# Side-chain replacements in a minibinder directed at a nuclease

The binder covers a nuclease surface built largely from strands and their connecting loops, where charged side chains lie among aromatic and aliphatic ones. It is a 66-residue minibinder that meets this surface with two helices.

Target sequence: MKCRRKRRANVAWLILLSLIFSAGCSKNRGREPARPVTLPGGAQTLTGRVVRIADGDTITVLDSMNTQHRIRLQGIDAPESHQAYGNQSKQNLSAMIFDKDVTVIYEKIDQYGRIVGKILLDGKDMNLEQVKAGLAWHYKEYEREQTPEDRELYARAEAEARDARRGLWQDPDPVEPSVFRREERQNGR

Starting binder sequence: QSEEDDEEREEQAEAFKEQAQSLVEQFERMKQAAESGGGVSPEEIQQFLFELRLFLQSVAVFLENQ

The two are predicted to dock like this:
């Protein structure tokens, strides 16, 4: 019998089979809310160099294998590129982390296939630093995706930035990015 | 679908193409090392499997939300 191959079931094939099986099981799920998907195995880490800042809450990290990973910063919502303070939010994130070696802690993938994670630079939570600077909102619509500790920490950082009128909080009536996006969709944008 | 949603999906699809190419290149390097007798370290194998798992999981989520 020639099927006695002991190439040890190639891990790539096992993963491909699980993807086929998962796709078949999920075909009737079009009605569920679009939430980030929790990866099996708990929290994971990824290390690499920040090679792109797309906006105030989205970056690209290049790892040691030369693979690029798009990262959505967990727990925050930065102004859109064409929204007030969008460029300032992007520039602040770039000034803090561009071309730096970071650690990404994540356990979820969003509906676009992006890693949703916390960026650590020298042990500091850089997602939180955007909120402290008043250049991103604490993302309350998805706060259940955060640990209780981070929820409280990010909420306090937002309140302090608001009280200090930092960044976007200089505006007496700032518009949440989620509201801004929703209004653009309703207006055909 | 909004234009922003379509742009985001298109950007991620391009990222998947680049990730797939990187995985193929990683595998070919390891295969050559194994065939030449230099061997492949356990750390290299684990890193490759990590990248492959992450890629496949991300693709699955992407396809599920088309």
């Amino acid at each position: 019998m020639k099927c006695r191959r002991k190439r040890r079931a190639n891990v790539a094939w096992l993963i491909l089979l699980s993807l086929i099986f998962s796709a078949g099981c999920s075909k009737n799920r079009g009605r569920e809310p679009a939430r980030p998907v929790t990866l099996p195995g708990g929290a994971q880490t990824l290390t690499g160099r920040v090679v792109r800042i797309a906006d105030g809450d989205t970056i690209t990290v290049l790892d040691s294998m030369n693979t690029q990973h798009r990262i959505r910063l967990q727990g925050i919502d930065a102004p859109e590129s064409h929204q007030a303070y969008g460029n300032q939010s992007k520039q602040n994130l770039s000034a803090m982390i561009f071309d730096k070696d970071v650690t990404v802690i994540y356990e979820k993938i969003d509906q676009y296939g992006r890693i949703v994670g916390k960026i650590l630079l020298d042990g500091k939570d850089m997602n939180l630093e955007q909120v402290k600077a008043g250049l991103a909102w604490h993302y309350k619509e998805y706060e259940r995706e955060q640990t209780p500790e981070d929820r409280e920490l990010y909420a306090r950082a937002e309140a302090e930035a608001r009280d200090a009128r930092r960044g976007l909080w200089q505006d007496p009536d700032p518009v949440e990015p989620s509201v801004f996006r929703r209004e653009e969709r309703q207006n055909g944008r | 679908q909004s234009e922003e949603d379509d742009e985001e999906r298109e950007e991620q699809a391009e990222a998947f193409k680049e990730q797939a190419q990187s995985l193929v290149e990683q595998f070919e390097r390891m295969k050559q090392a194994a065939e030449s007798g230099g061997g492949v370290s356990p750390e290299e194998i684990q890193q490759f499997l990590f990248e492959l798992r992450l890629f496949l999981q991300s693709v699955a989520v992407f396809l599920e939300n088309q």

All structures and binding outcomes described here are computed, and none is measured. Each mutant is made from and compared with the reference, meaning the best design so far.

## Q12M and F55S

In the first helix, binder Q12 hydrogen-bonds to target R70 and rests against G113. Binder F55, in the second, has no stable target contact. In the prediction, the mutant performs about on par with the reference and is not kept.

The pose shifts, and M12 lies against target R70, Y112, G113 and R114, while binder F16 and S58 reach target G113. The broader packing may be offset by the lost hydrogen bond or the removal of phenylalanine.

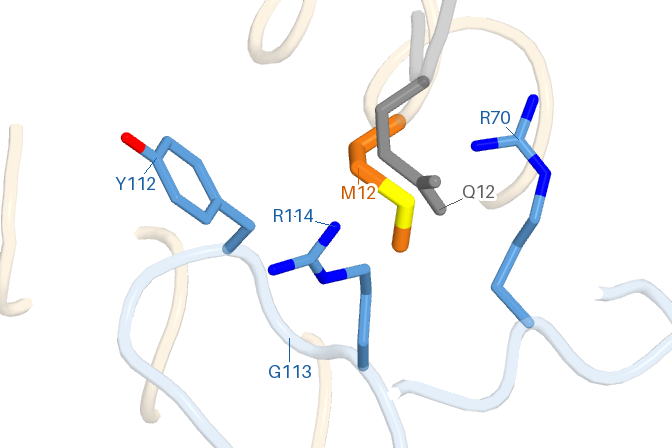
Q12M beside target R70, Y112, G113 and R114, with the old side chain gray, the new one orange and target residues blue. In every panel, a dashed line is a polar contact in that particular model; only those that persist from model to model count as bonds in the text.

## S22T, E51R and V61I

Binder S22 hydrogen-bonds to target T67. In the second helix, E51 hydrogen-bonds to target H69 but sits near the like-charged D63, and binder V61 touches target V37 and I109. Predicted engagement of the target intensifies greatly, and this mutant becomes the reference.

R51 forms a salt bridge with target D63 and touches M65. T22 meets target N66 and T67, and binder I61 keeps the valine's partners. Relief of charge repulsion is a plausible contributor, although no replacement is tested alone.

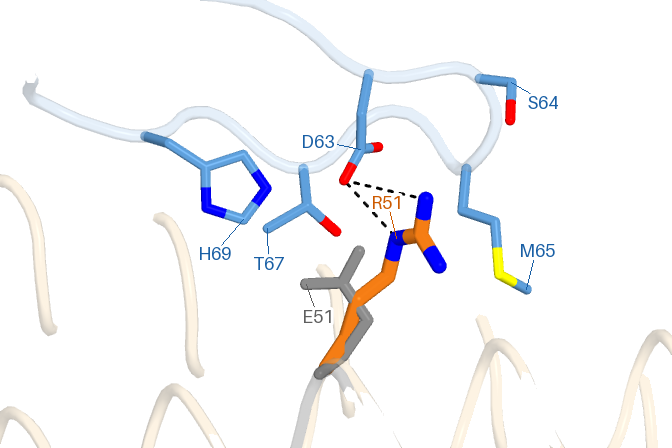
E51R with target D63, M65, T67 and H69.

## S2D and R9E

Binder S2, in the N-terminal loop, touches target R185, and binder R9 lies against target Y112. The pair amounts to a predicted downgrade to binding and is dropped.

D2 gains a salt bridge with target R185 and E9 still touches target Y112, but binder E11 loses its salt bridge to target R52. Extra negative charge may unsettle this already acidic stretch of the binder.

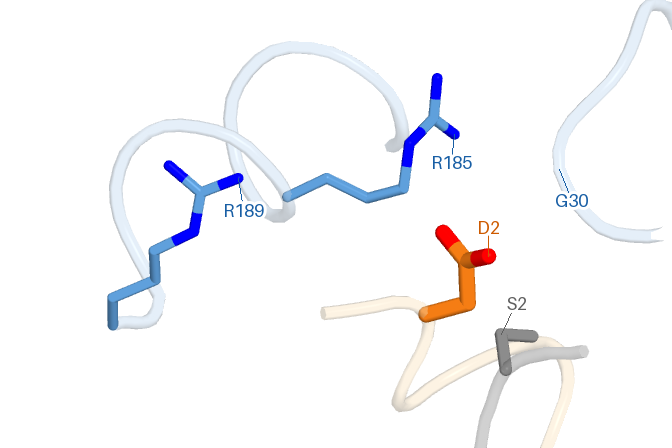
S2D with target G30, R185 and R189.

## E11D, Q19L and Q57F

Binder E11 forms salt bridges with target R52 and R70, Q19 hydrogen-bonds to the backbone of target Q68, and Q57 touches target L39. These replacements are predicted to reduce affinity sharply, so the reference stands.

The mutant cannot be placed reliably on the target, leaving its contacts unknown. Aspartate's shorter reach and the leucine side chain's inability to hydrogen-bond are possible causes.

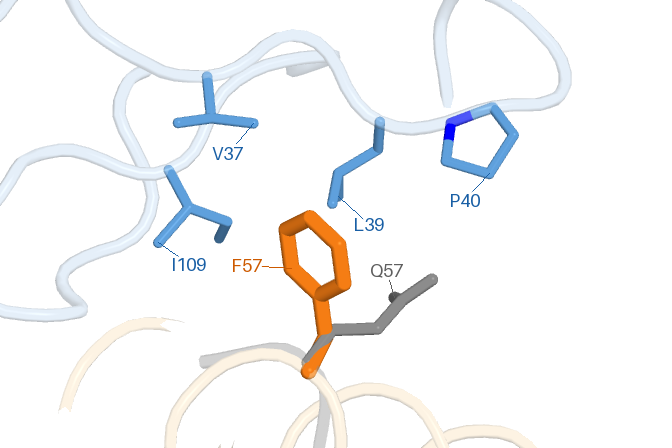
Q57F, overlaid on the reference pose, with target V37, L39, P40 and I109.

## A15L and R51I

Binder A15 touches target R70, while R51 pairs with target D63 and rests on M65. The mutant is modelled as a far stronger binder than the reference and takes its place.

L15 spans target Q68 and R70, and I51 sits against target T67 and H69. Binder E18, Q19 and F48 gain contacts with target Q68, T67 and M65, respectively, while binder Q26 loses its hydrogen bond to target T67. Nonpolar packing along this strand appears to outweigh the lost polar contacts, so position 51 need not be positive.

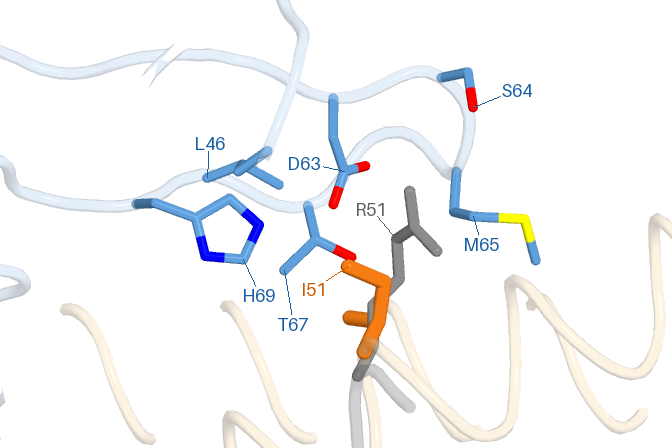
R51I with target D63, M65, T67 and H69.

## E11D, Q47E and F62Y

Binder E11, Q47 and F62 rest against target R70, M65 and Y112, respectively. The mutant is predicted to perform far worse than the reference and is discarded.

No dependable pose emerges, so contacts cannot explain the loss. The recurrence of E11D casts suspicion on shortening this side chain, without clearing the other replacements.

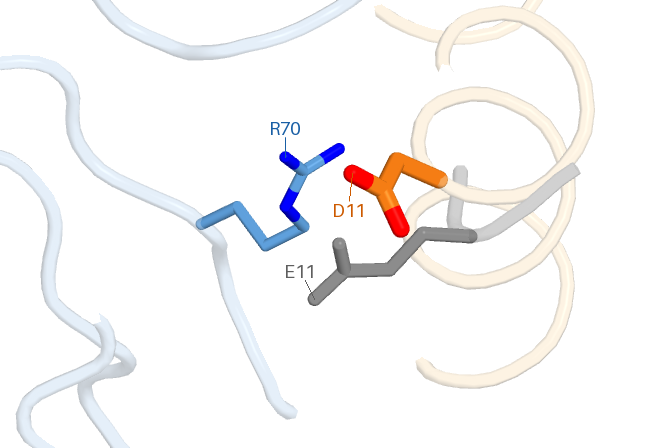
E11D, overlaid on the reference pose, with target R70.

## L15F, E18Y and I51Y

Binder L15 touches target Q68 and R70, E18 hydrogen-bonds to target Q68, and I51 meets target T67 and H69. Computed engagement wanes steeply, and the reference is retained.

F15 additionally reaches target T60 and H69, and Y51 contacts target L46, D63, M65 and H69. However, Y18 finds no lasting partner, and binder Q19 and T22 lose their packing against target T67 and N66. The bulky rings may prevent the helices from seating closely.

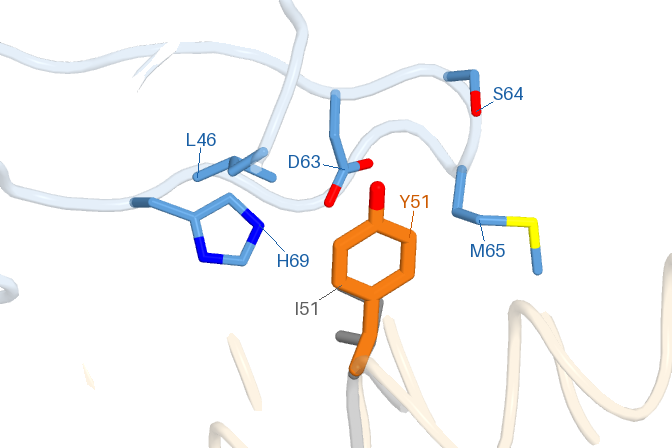
I51Y with target L46, D63, M65 and H69, the reference binder overlaid on the mutant's pose.

## E8D and L15M

Binder E8 forms salt bridges with target R70 and R114 and touches Y112. Binder L15 lies on target Q68 and R70. This pair is a predicted downgrade to binding and is not carried forward.

D8 keeps only target Y112, whereas M15 retains the leucine's partners. Aspartate is probably too short to reach the arginines, though methionine may also fit less well.

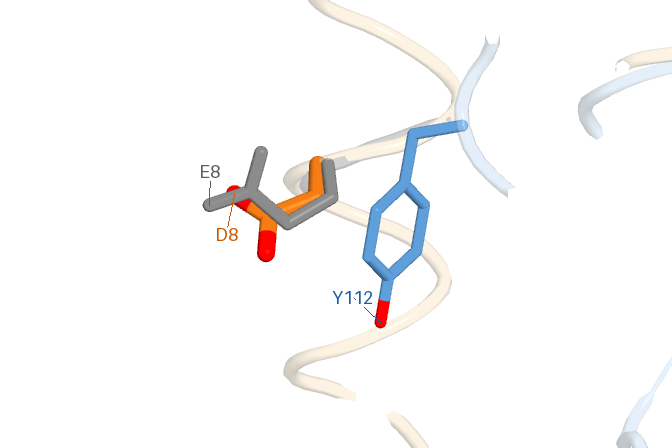
E8D with target Y112, the reference binder overlaid on the mutant's pose.

## E8M and Q12M

Binder E8 pairs with target R70 and R114 and leans on Y112, while binder Q12 hydrogen-bonds to target R70. The replacements are predicted to enhance affinity, and the mutant becomes the reference.

M8 lies against target Y112 and R114, M12 covers target R70, Y112, G113 and R114, and binder F16 reaches target G113. Flexible methionines plausibly suit the tyrosine ring and the arginines' hydrocarbon stems. Q12M gave no net gain alongside F55S, so either E8M contributes here or F55S masked a benefit there.

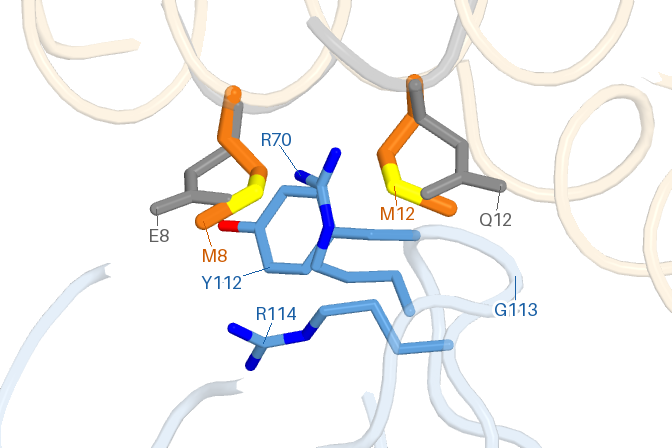
E8M and Q12M with target R70, Y112, G113 and R114, the previous reference overlaid on the mutant's pose.

## M8D and L56M

Binder M8 touches target Y112 and R114, and L56 meets I20 in a target helix. The mutant is expected to be a weaker binder than the reference and is set aside.

D8 contacts only target Y112, M56 has no steady partner, and binder Q26 loses its hydrogen bond to the backbone of target M65. Reduced packing at either replaced position could account for the decline.

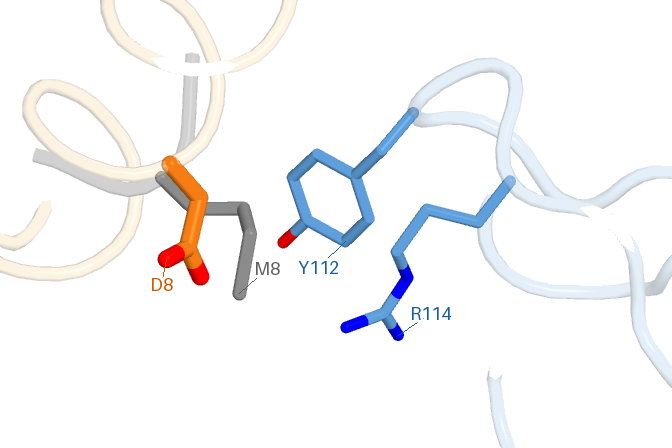
M8D with target Y112 and R114.

## L54F and V59L

In the second helix, binder L54 sits against target Y106 and I115, while V59 makes no persistent target contact. The modelled mutant performs far worse than the reference, which stays.

F54 adds target H69 and I109 to the leucine's partners, and L59 still lacks a stable contact. These contacts do not explain the loss, although the ring may crowd the site.

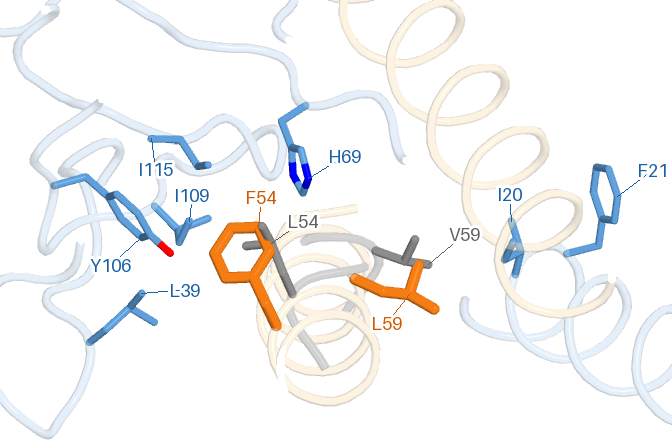
L54F and V59L with target I20, F21, H69, Y106, I109 and I115.

## E11L and I61M

Binder E11 forms a salt bridge with target R70, and I61 rests on target V37 and I109. Predicted engagement falls sharply, and neither replacement is kept.

The bound arrangement is uncertain. Leucine cannot form the salt bridge, and methionine may suit the aliphatic patch less well than a branched residue.

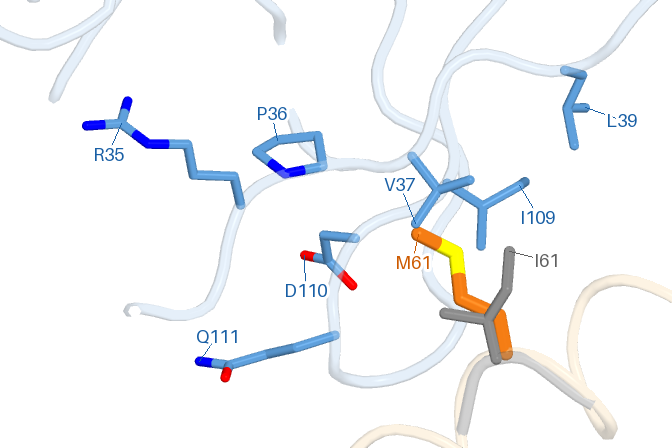
I61M, overlaid on the reference pose, with target V37, L39 and I109.

## R9Y and E11K

Binder R9 lies against target Y112, and E11 pairs with target R70. The replacements represent a large predicted downgrade to binding, leaving the reference unchanged.

Y9 keeps target Y112, but K11 has no stable partner. Despite gains elsewhere, binder M8, M12 and V24 lose target R114, G113 and W13, respectively. Repulsion between the lysine and target R70 is a likely contributor.

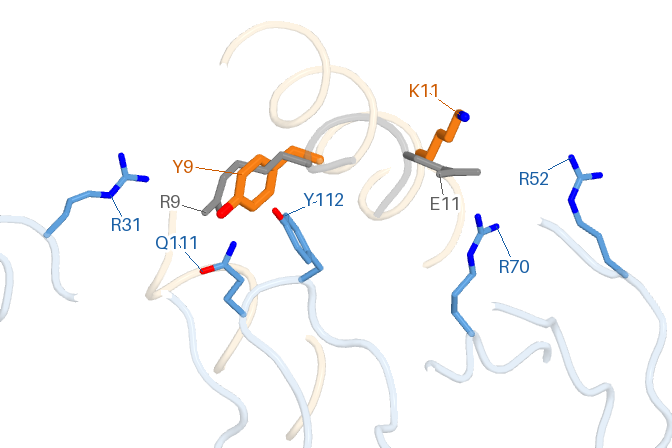
R9Y and E11K with target R52, R70 and Y112.

## A20V and L54F

Binder A20, in the first helix, has no lasting target contact, and L54 touches target Y106 and I115. The pair is predicted to reduce affinity greatly and is dropped.

No reliable pose is obtained. Another large loss involving L54F suggests that the ring is poorly tolerated, though valine could also disturb the binder's helix.

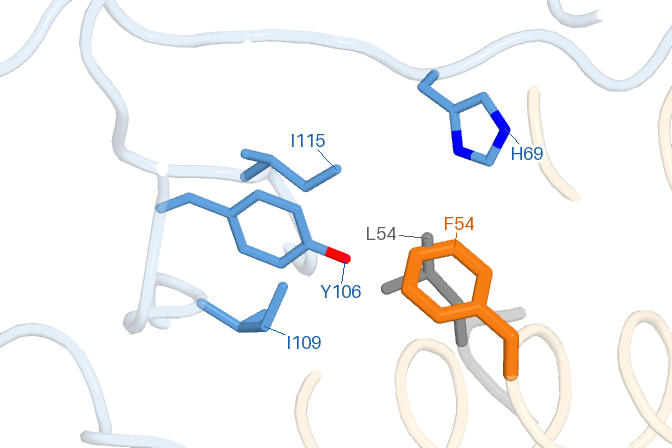
L54F with target H69, Y106, I109 and I115.

## S2D, V24Q and I51L

Binder S2 touches target R185, V24 lies against target W13, and I51 meets target T67 and H69. The mutant is computed to be a far weaker binder than the reference and is not kept.

Its placement is too uncertain to assign contacts. A polar glutamine beside the tryptophan, altered branching at position 51 or the added N-terminal charge could each contribute.

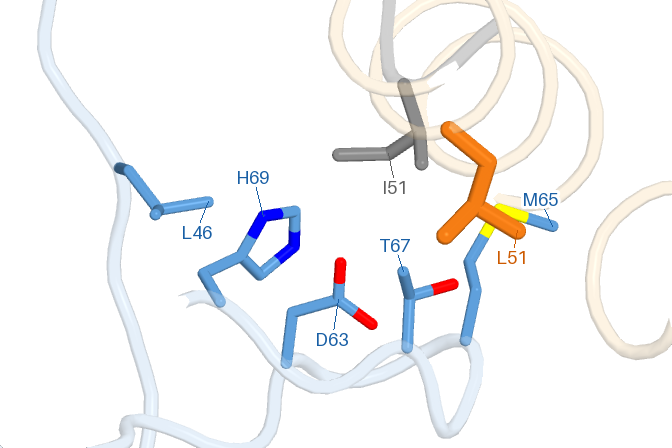
I51L, overlaid on the reference pose, with target D63, M65, T67 and H69.

## E8M, Q12M, A15L, S22T, E51I and V61I combined

The best design is the reference established by E8M and Q12M, which also carries A15L, S22T, E51I and V61I relative to the start. Its interface is modelled with confidence, and its predicted binding is far better than the starting design's.

Final binder sequence: QSEEDDEMREEMAELFKEQAQTLVEQFERMKQAAESGGGVSPEEIQQFLFILRLFLQSVAIFLENQ

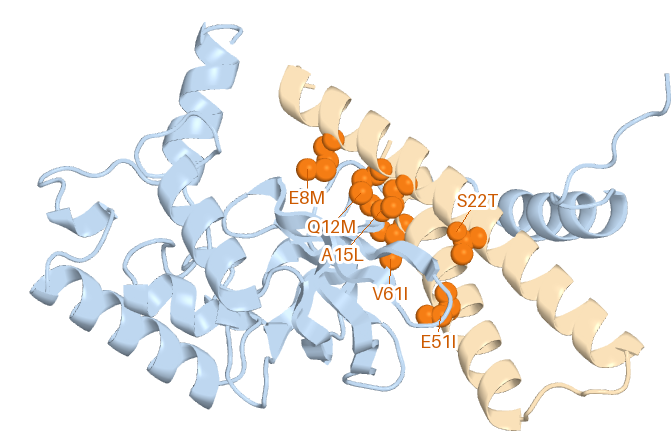
The final complex, with the target pale blue, the binder pale orange and side chains that differ from the start as orange spheres.

## What the predictions favor

Because replacements always come in groups, preferences at single positions are inferences. On the binder's first helix, the predictions favor methionines at 8 and 12 against target Y112 to R114, leucine at 15 over target Q68 and R70, and glutamate at 11 paired with target R70. Binder E18, Q19, T22 and Q26 provide a polar edge along target M65 to Q68.

On the second helix, they favor branched aliphatic residues: isoleucine at 51 against target T67 and H69, leucine at 54 against target Y106 and I115, and isoleucine at 61 against target V37 and I109. Nonpolar contacts from binder V24 and L56 to target W13 and I20 also appear worth preserving.

The predictions disfavor replacing binder E11, since every mutant that does so fares far worse. Losses also accompany aspartate at binder positions 2 or 8, phenylalanine at 54, and aromatic rings introduced together at 15, 18 and 51. A negative charge facing target D63 is probably best avoided. Overall, this surface appears to reward well-fitted nonpolar side chains, whereas extra bulk or an added salt bridge does not ensure better predicted binding.